# Mutating a nanobody against a YlxR domain

How does a binder grip a surface rich in arginine and lysine? Carboxylates can pair with these residues, but each must shed water to do so, and misplaced charges repel. The site studied here, on a YlxR domain-containing protein from unclassified Armatimonadota, mixed basic side chains with glutamates and small nonpolar patches. All structures and binding outcomes below were predicted by computer, and none was measured.

Target: MSEPVRRCVVCKTRRPQRELLRLRSHPQGKTLVWGHRGVGRSAYACPETCQAAMMEPARLARALKRPISPDEIPLTI

Starting nanobody: QVQLQESGGGLVQAGGSLRLSCAVSGSIVSIDDMDWYRQAPGKQRELVASLDDDGDIFYADSVKGRFTITRDNAKNTVYLQMNSLKPEDTAVYYCHASKLPPRYRDRVLHYWGQGTQVTVSS

Folding the sequences together gives this model.
Amino acid sequence: MSEPVRRCVVCKTRRPQRELLRLRSHPQGKTLVWGHRGVGRSAYACPETCQAAMMEPARLARALKRPISPDEIPLTI
Amino acid sequence: QVQLQESGGGLVQAGGSLRLSCAVSGSIVSIDDMDWYRQAPGKQRELVASLDDDGDIFYADSVKGRFTITRDNAKNTVYLQMNSLKPEDTAVYYCHASKLPPRYRDRVLHYWGQGTQVTVSS
């Protein structure tokens, strides 16, 4: 079974989705949730090396195609 | 230290145009992302346009099709071309830049300009 390949929003490296952190946007709400389960547009980043930079509101807005308030961003995993 | 200086704001009639500039100065630093934010009185600061070093762009829905963000690397300057201006575009516009750290435990570096007033009269 092939695994999806995603692009890190920070370093642009393409990797299997399971190797990346996933920050998911709910389709209906303005909520961002960590994890690989659930539906919704997502931003992906390399663990440890890119996590801090992915938390930037403007970077998330580009990836998730909507404005992102700092209040939506989870503090930690 | 990196400094950001906005210019090009002012008073303009509805339907008019303005071009904002944000000059990046200081030490020679590779800046990864450049953004424009705005803040109207009594409102929260909002992202207007964002541009990364690969040319990936975001526009807020309220400005899409009217505003264009561009970057001139030779001049170390980012621009916001604002066409078909509306009274609702009245705000202080801020330039923001970020630099990604070389090591993954460092914090992202942030730089803000002082802001430039844009006033659109009807």
């Amino acid at each position: 079974m092939s695994e999806p390949v995603r692009r890190c929003v920070v370093c642009k490296t393409r990797r299997p989705q399971r190797e990346l952190l996933r920050l998911r946007s709910h389709p209906q709400g303005k909520t961002l949730v960590w994890g690989h389960r659930g539906v919704g547009r997502s931003a992906y980043a390399c663990p440890e090396t890119c996590q801090a930079a992915m938390m930037e509101p403007a970077r998330l807005a580009r990836a998730l195609k909507r404005p992102i308030s700092p209040d939506e961003i989870p503090l930690t995993i | 230290q990196v400094q950001l200086q906005e210019s090009g704001g002012g008073l303009v009639q509805a339907g008019g145009s303005l071009r904002l500039s944000c000059a990046v100065s200081g030490s020679i630093v590779s800046i990864d992302d450049m953004d424009w934010y705005r803040q109207a009185p009594g409102k929260q600061r909002e992202l207007v346009a964002s541009l990364d070093d690969d040319g990936d762009i975001f526009y807020a829905d309220s400005v899409k099709g009217r505003f264009t963000i561009t970057r001139d690397n030779a001049k170390n300057t980012v621009y916001l071309q604002m066409n078909s201006l509306k009274p609702e575009d009245t705000a202080v516009y801020y330039c923001h830049a970020s630099k990604l750290p070389p090591r993954y435990r460092d914090r992202v570096l942030h730089y803000w300009g002082q802001g430039t007033q844009v006033t659109v009269s009807s």

Numbering runs sequentially along each chain rather than following an antibody scheme. Each step mutated the parent, meaning the best design so far, and was compared with it.

## Step 1: D35->E, I57->T, R107->G

In the binder, D35 of CDR1 grazed target A58 and R62, I57 of CDR2 grazed target R62, and R107 of CDR3 had no stable partner. Together, the mutations had a positive predicted effect, and this design became the parent.

E35 rested against target A58 and formed a salt bridge with R62, while T57 remained peripheral and G107 made no steady contact. Binder D56 gained a salt bridge with target K65, and binder H110 loosened from target E56. Glutamate's extra methylene plausibly supplied the reach, although no single mutation can be credited.

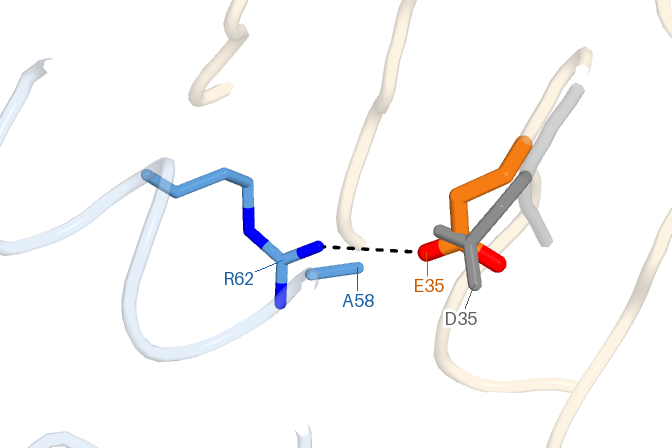
D35->E beside target A58 and R62, with the old side chain gray, the new one orange and target residues blue. These views use one predicted model apiece and draw its polar contacts as dashes; some don't hold up in repeat predictions, and the text doesn't count them.

## Step 2: Y104->E

Binder Y104, in CDR3, lay against target T49. With glutamate there, predicted binding was weaker, and the parent stayed.

The variant had no reliable docking geometry. A small, strongly hydrated carboxylate may have been a poor substitute for tyrosine's broad contact surface.

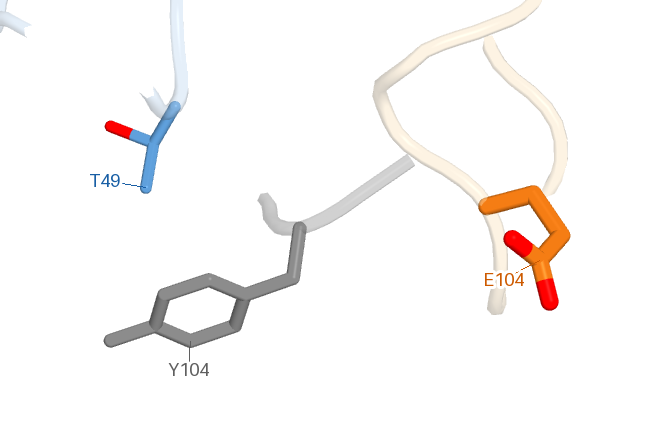
Y104->E near target T49, overlaid on the parent's pose.

## Step 3: E35->N, F58->W, Y104->D

Binder E35 paired with target R62, and binder Y104 met target T49. The CDR2 residue F58 nestled among target A61, R62, K65, R66 and P67. The triple mutant was far inferior by the score and was dropped.

Its placement was uncertain. Lost charge at 35, extra bulk at 58 or the missing ring at 104 could each have contributed.

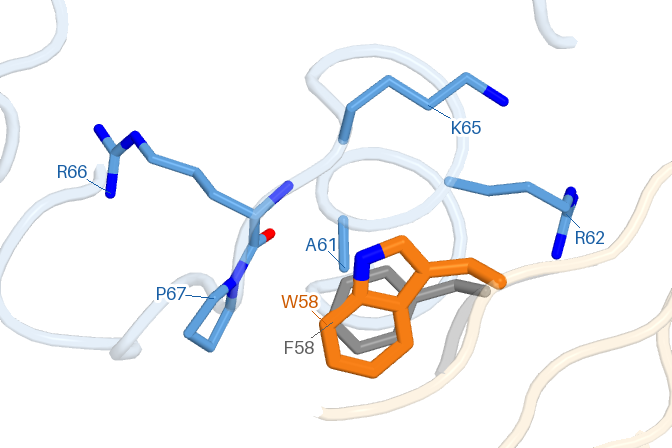
F58->W among target A61, R62, K65, R66 and P67.

## Step 4: S50->G

Binder S50, in CDR2, sat against target R62 and hydrogen-bonded to it. Removing its side chain made predicted binding much weaker, so the serine was kept.

No dependable complex emerged. Glycine has no hydroxyl and makes the backbone more flexible, so it probably left target R62 less well supported.

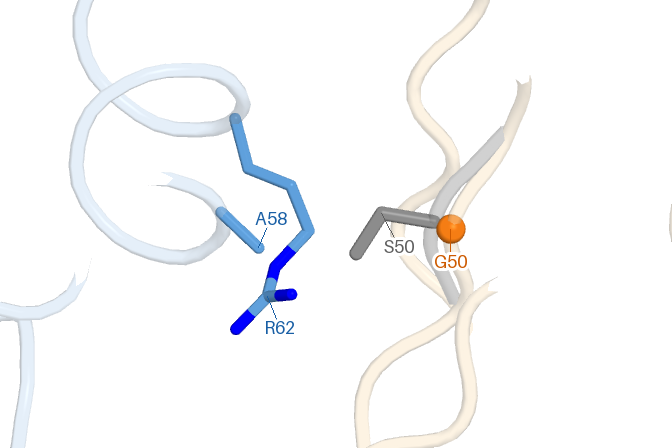
S50->G near target A58 and R62, overlaid on the parent's pose.

## Step 5: D33->Y, H110->P

Binder D33, in CDR1, formed salt bridges with target R59 and R62, while H110 in CDR3 only brushed target E56. The predicted effect was strongly negative, and neither mutation was retained.

The model could not settle on a pose. Tyrosine may have crowded the arginines, or proline may have distorted the base of CDR3.

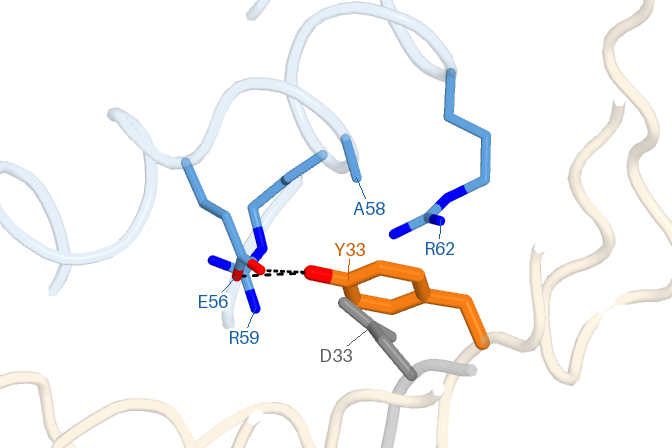
D33->Y with target E56, A58, R59 and R62.

## Step 6: F58->L, V108->L

Binder F58 contacted target A61, R62 and the K65 to P67 loop, and V108 in CDR3 touched target A53 and E56. With two leucines, predicted binding was far weaker, and the parent stood.

The new contacts could not be assigned. Both positions stayed hydrophobic, which suggests that shape mattered at one or both: leucine lacks phenylalanine's flat face and extends farther than valine.

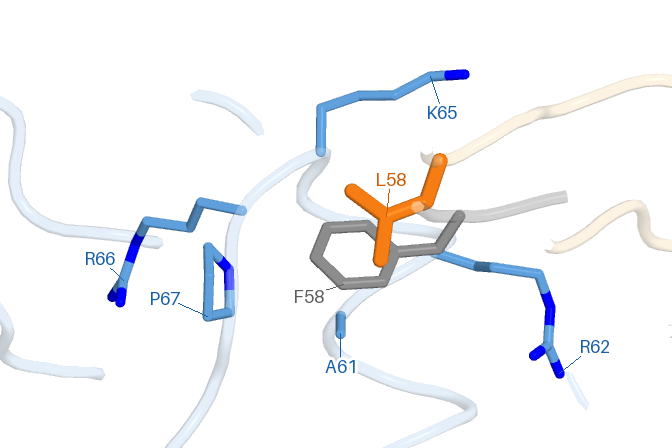
F58->L beside target A61, R62, K65, R66 and P67.

## Step 7: D33->E, S50->P, R103->G

Binder D33 and S50 both engaged target R62, with D33 also reaching target R59. R103 in CDR3 had no lasting contact. By the score, this variant was greatly inferior, and it was discarded.

Its orientation was unresolved. Proline removed the hydroxyl at 50 and may have strained the backbone, but the other mutations could share responsibility.

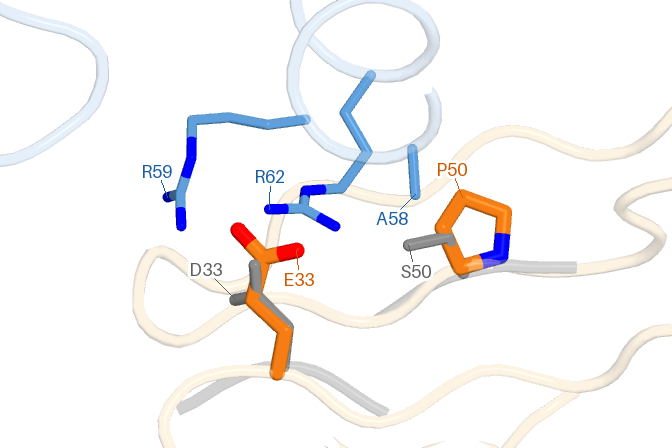
D33->E and S50->P near target A58, R59 and R62, overlaid on the parent's pose.

## Step 8: E35->V

Binder E35 leaned on target A58 and paired with R62. Valine had a negative predicted effect, so glutamate remained.

No trustworthy pose was found. Valine could offer nonpolar surface to the alanine but no charge to the arginine, suggesting that the salt bridge mattered.

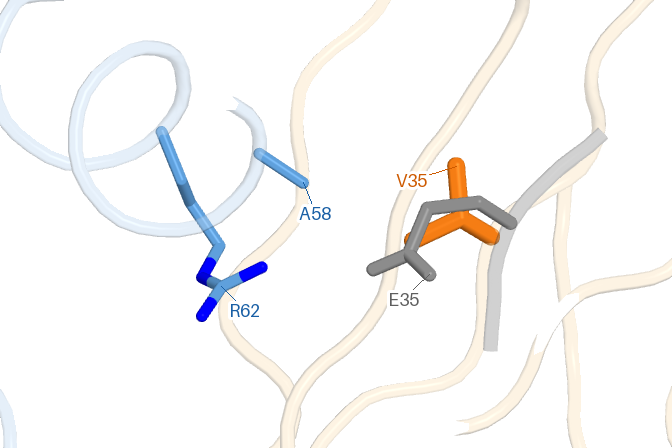
E35->V next to target A58 and R62.

## Step 9: F58->N, Y104->W

Binder F58 lay along target A61, R62 and the following loop, while binder Y104 touched target T49. Predicted binding became much weaker, leaving the parent unchanged.

The docking was ambiguous. Asparagine probably could not replace the ring's broad contact, and tryptophan's separate effect remained unknown.

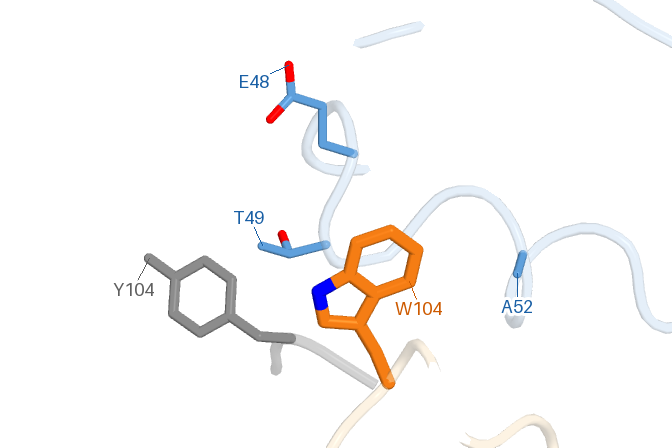
Y104->W near target E48, T49 and A52, overlaid on the parent's pose.

## Step 10: E35->W, L51->Y, R103->S

Binder E35 contacted target A58 and R62, L51 in CDR2 skimmed target R62, and binder R103 had no steady partner. The combination proved far inferior by the score and was set aside.

Without a credible pose, the cause was uncertain. Losing the carboxylate while adding two large rings near target R62 was a plausible explanation.

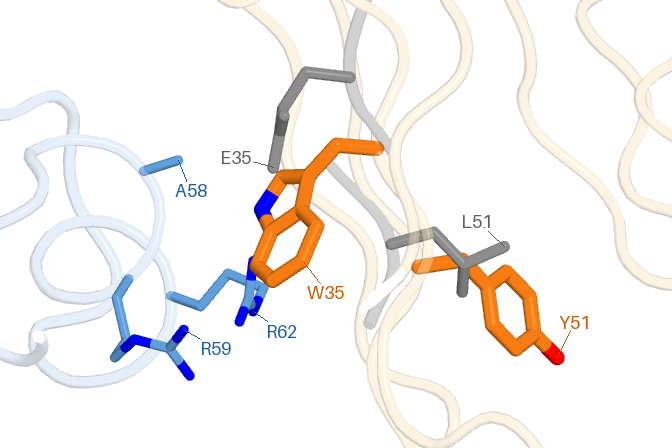
E35->W and L51->Y with target A58, R59 and R62.

## Step 11: D33->S

Binder D33 held salt bridges to target R59 and R62. With serine in its place, predicted binding was much stronger, and the variant became the parent.

S33 only lightly touched target E56 and R62, but neighbouring binder D32 now paired with target R59. Binder D32 and E35 both lay near the like-charged target E56, and binder Y104 lost its contact with target T49.

The acidic cluster may have been overcrowded. A small neutral residue could have eased that while other carboxylates served both arginines. A salt bridge in a model therefore need not be a net benefit.

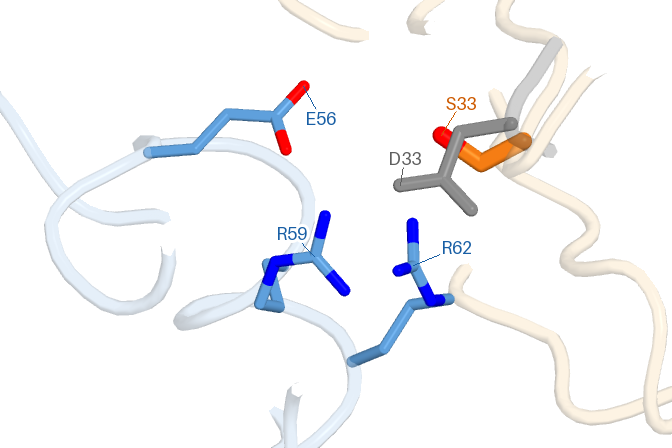
D33->S beside target E56, R59 and R62.

## Step 12: D32->Y, D54->A

Binder D32 paired with target R59 near E56, and D54 in CDR2 bridged target R7 and K12. Replacing both had a large negative predicted effect, and both aspartates were kept.

The complex was poorly defined. Losing charge pairs in two separate places probably contributed, though their individual costs could not be separated.

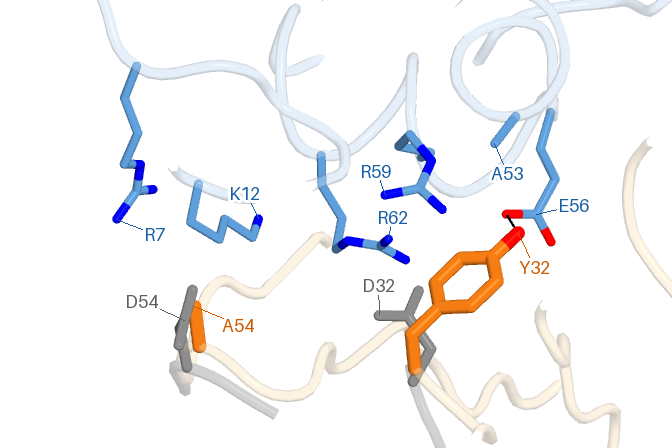
D32->Y and D54->A with target R7, K12, A53, E56, R59 and R62.

## Step 13: M34->V, R103->D

Neither binder M34 in CDR1 nor R103 in CDR3 touched the target consistently. The double mutant was superior by the score and was carried forward.

The new residues also lacked steady contacts, but binder R105 now rested against target T49. Direct contacts did not clearly explain the gain. Altered loop shape or a more negative charge facing a basic target might have helped.

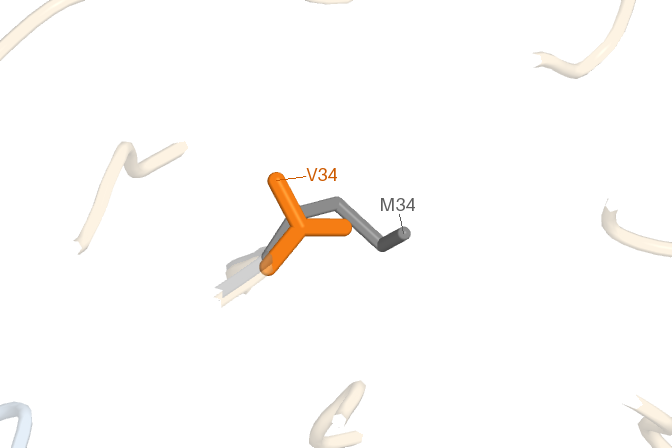
M34->V, with no target residue close enough to be drawn.

## Step 14: D32->Y, F58->Q, V108->E

Binder D32 paired with target R59, binder F58 covered the patch from target A61 to P67, and binder V108 met target A53 and E56. Predicted binding was far weaker, so the parent was retained.

No convincing arrangement appeared. The mutations removed a salt bridge and a ring, and may have placed an acid against target E56.

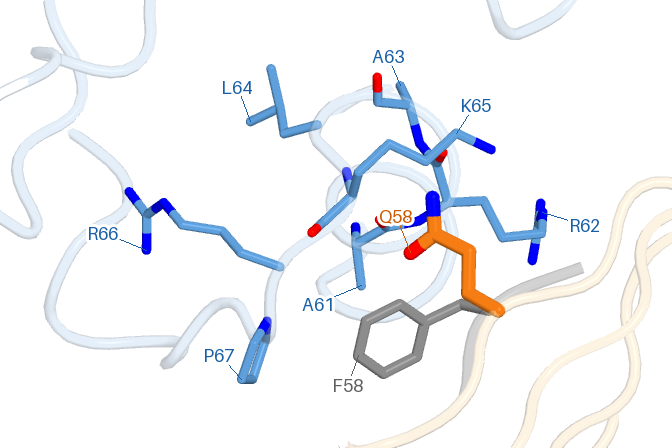
F58->Q near target A61 through P67, overlaid on the parent's pose.

## Step 15: E35->Y

Binder E35 touched target A58 and paired with R62, while lying close to target E56. The predicted effect of tyrosine was sharply negative, and glutamate stayed.

The pose was indeterminate. Any relief of repulsion was apparently outweighed by the lost salt bridge or added bulk, consistent with the other neutral replacements here.

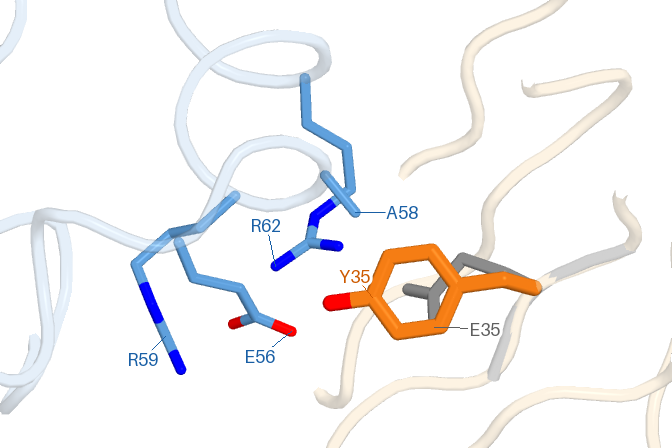
E35->Y near target E56, A58, R59 and R62, overlaid on the parent's pose.

## Step 16: S50->A, F58->I

Binder S50 hydrogen-bonded to target R62, and binder F58 contacted that arginine and its neighbours. This pair was markedly inferior by the score and was not adopted.

The interface could not be placed reliably. Losing the hydroxyl, the ring or both probably undermined the cradle around target R62.

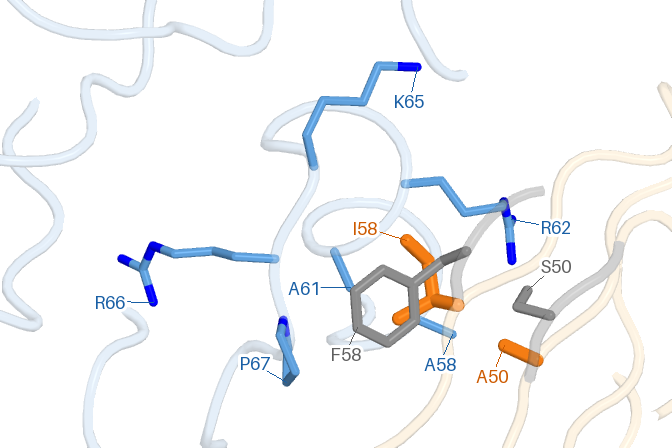
F58->I and S50->A with target A58, A61, R62, K65, R66 and P67.

## The resulting design

The best design came from step 13 and carried D33->S, M34->V, D35->E, I57->T, R103->D and R107->G. Its predicted binding was much stronger than the starting nanobody's, with a confidently modelled interface.

Final nanobody: QVQLQESGGGLVQAGGSLRLSCAVSGSIVSIDSVEWYRQAPGKQRELVASLDDDGDTFYADSVKGRFTITRDNAKNTVYLQMNSLKPEDTAVYYCHASKLPPDYRDGVLHYWGQGTQVTVSS

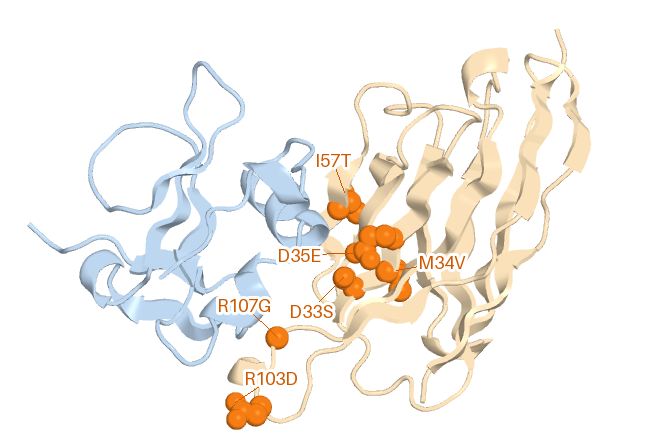
The final complex, with the target pale blue, the binder pale orange and side chains that differ from the start as orange spheres.

## What this target wants from a binder

The predictions favored surrounding target R62 with carboxylates from binder E35 and D52, a hydroxyl from S50 and the ring of F58. Every variant replacing F58 scored far lower, although each carried other mutations too. Further out, binder D32 paired with target R59, D52 and D54 with K12, D54 with R7, and D56 with K65.

Nonpolar contacts completed the modelled interface: binder L47 against target A58, L100 and Y104 against V10, Y104 also against C11, and V108 against A53 and E56. Binder S98 and H110 met target E56, and binder R105 made a backbone hydrogen bond with target T49.

The predictions argued against neutral residues at binder position 35, losing the hydroxyl at 50 and putting an acid at 104. At 33 they favored small, neutral serine over aspartate, suggesting that the placement of acids mattered more than their number.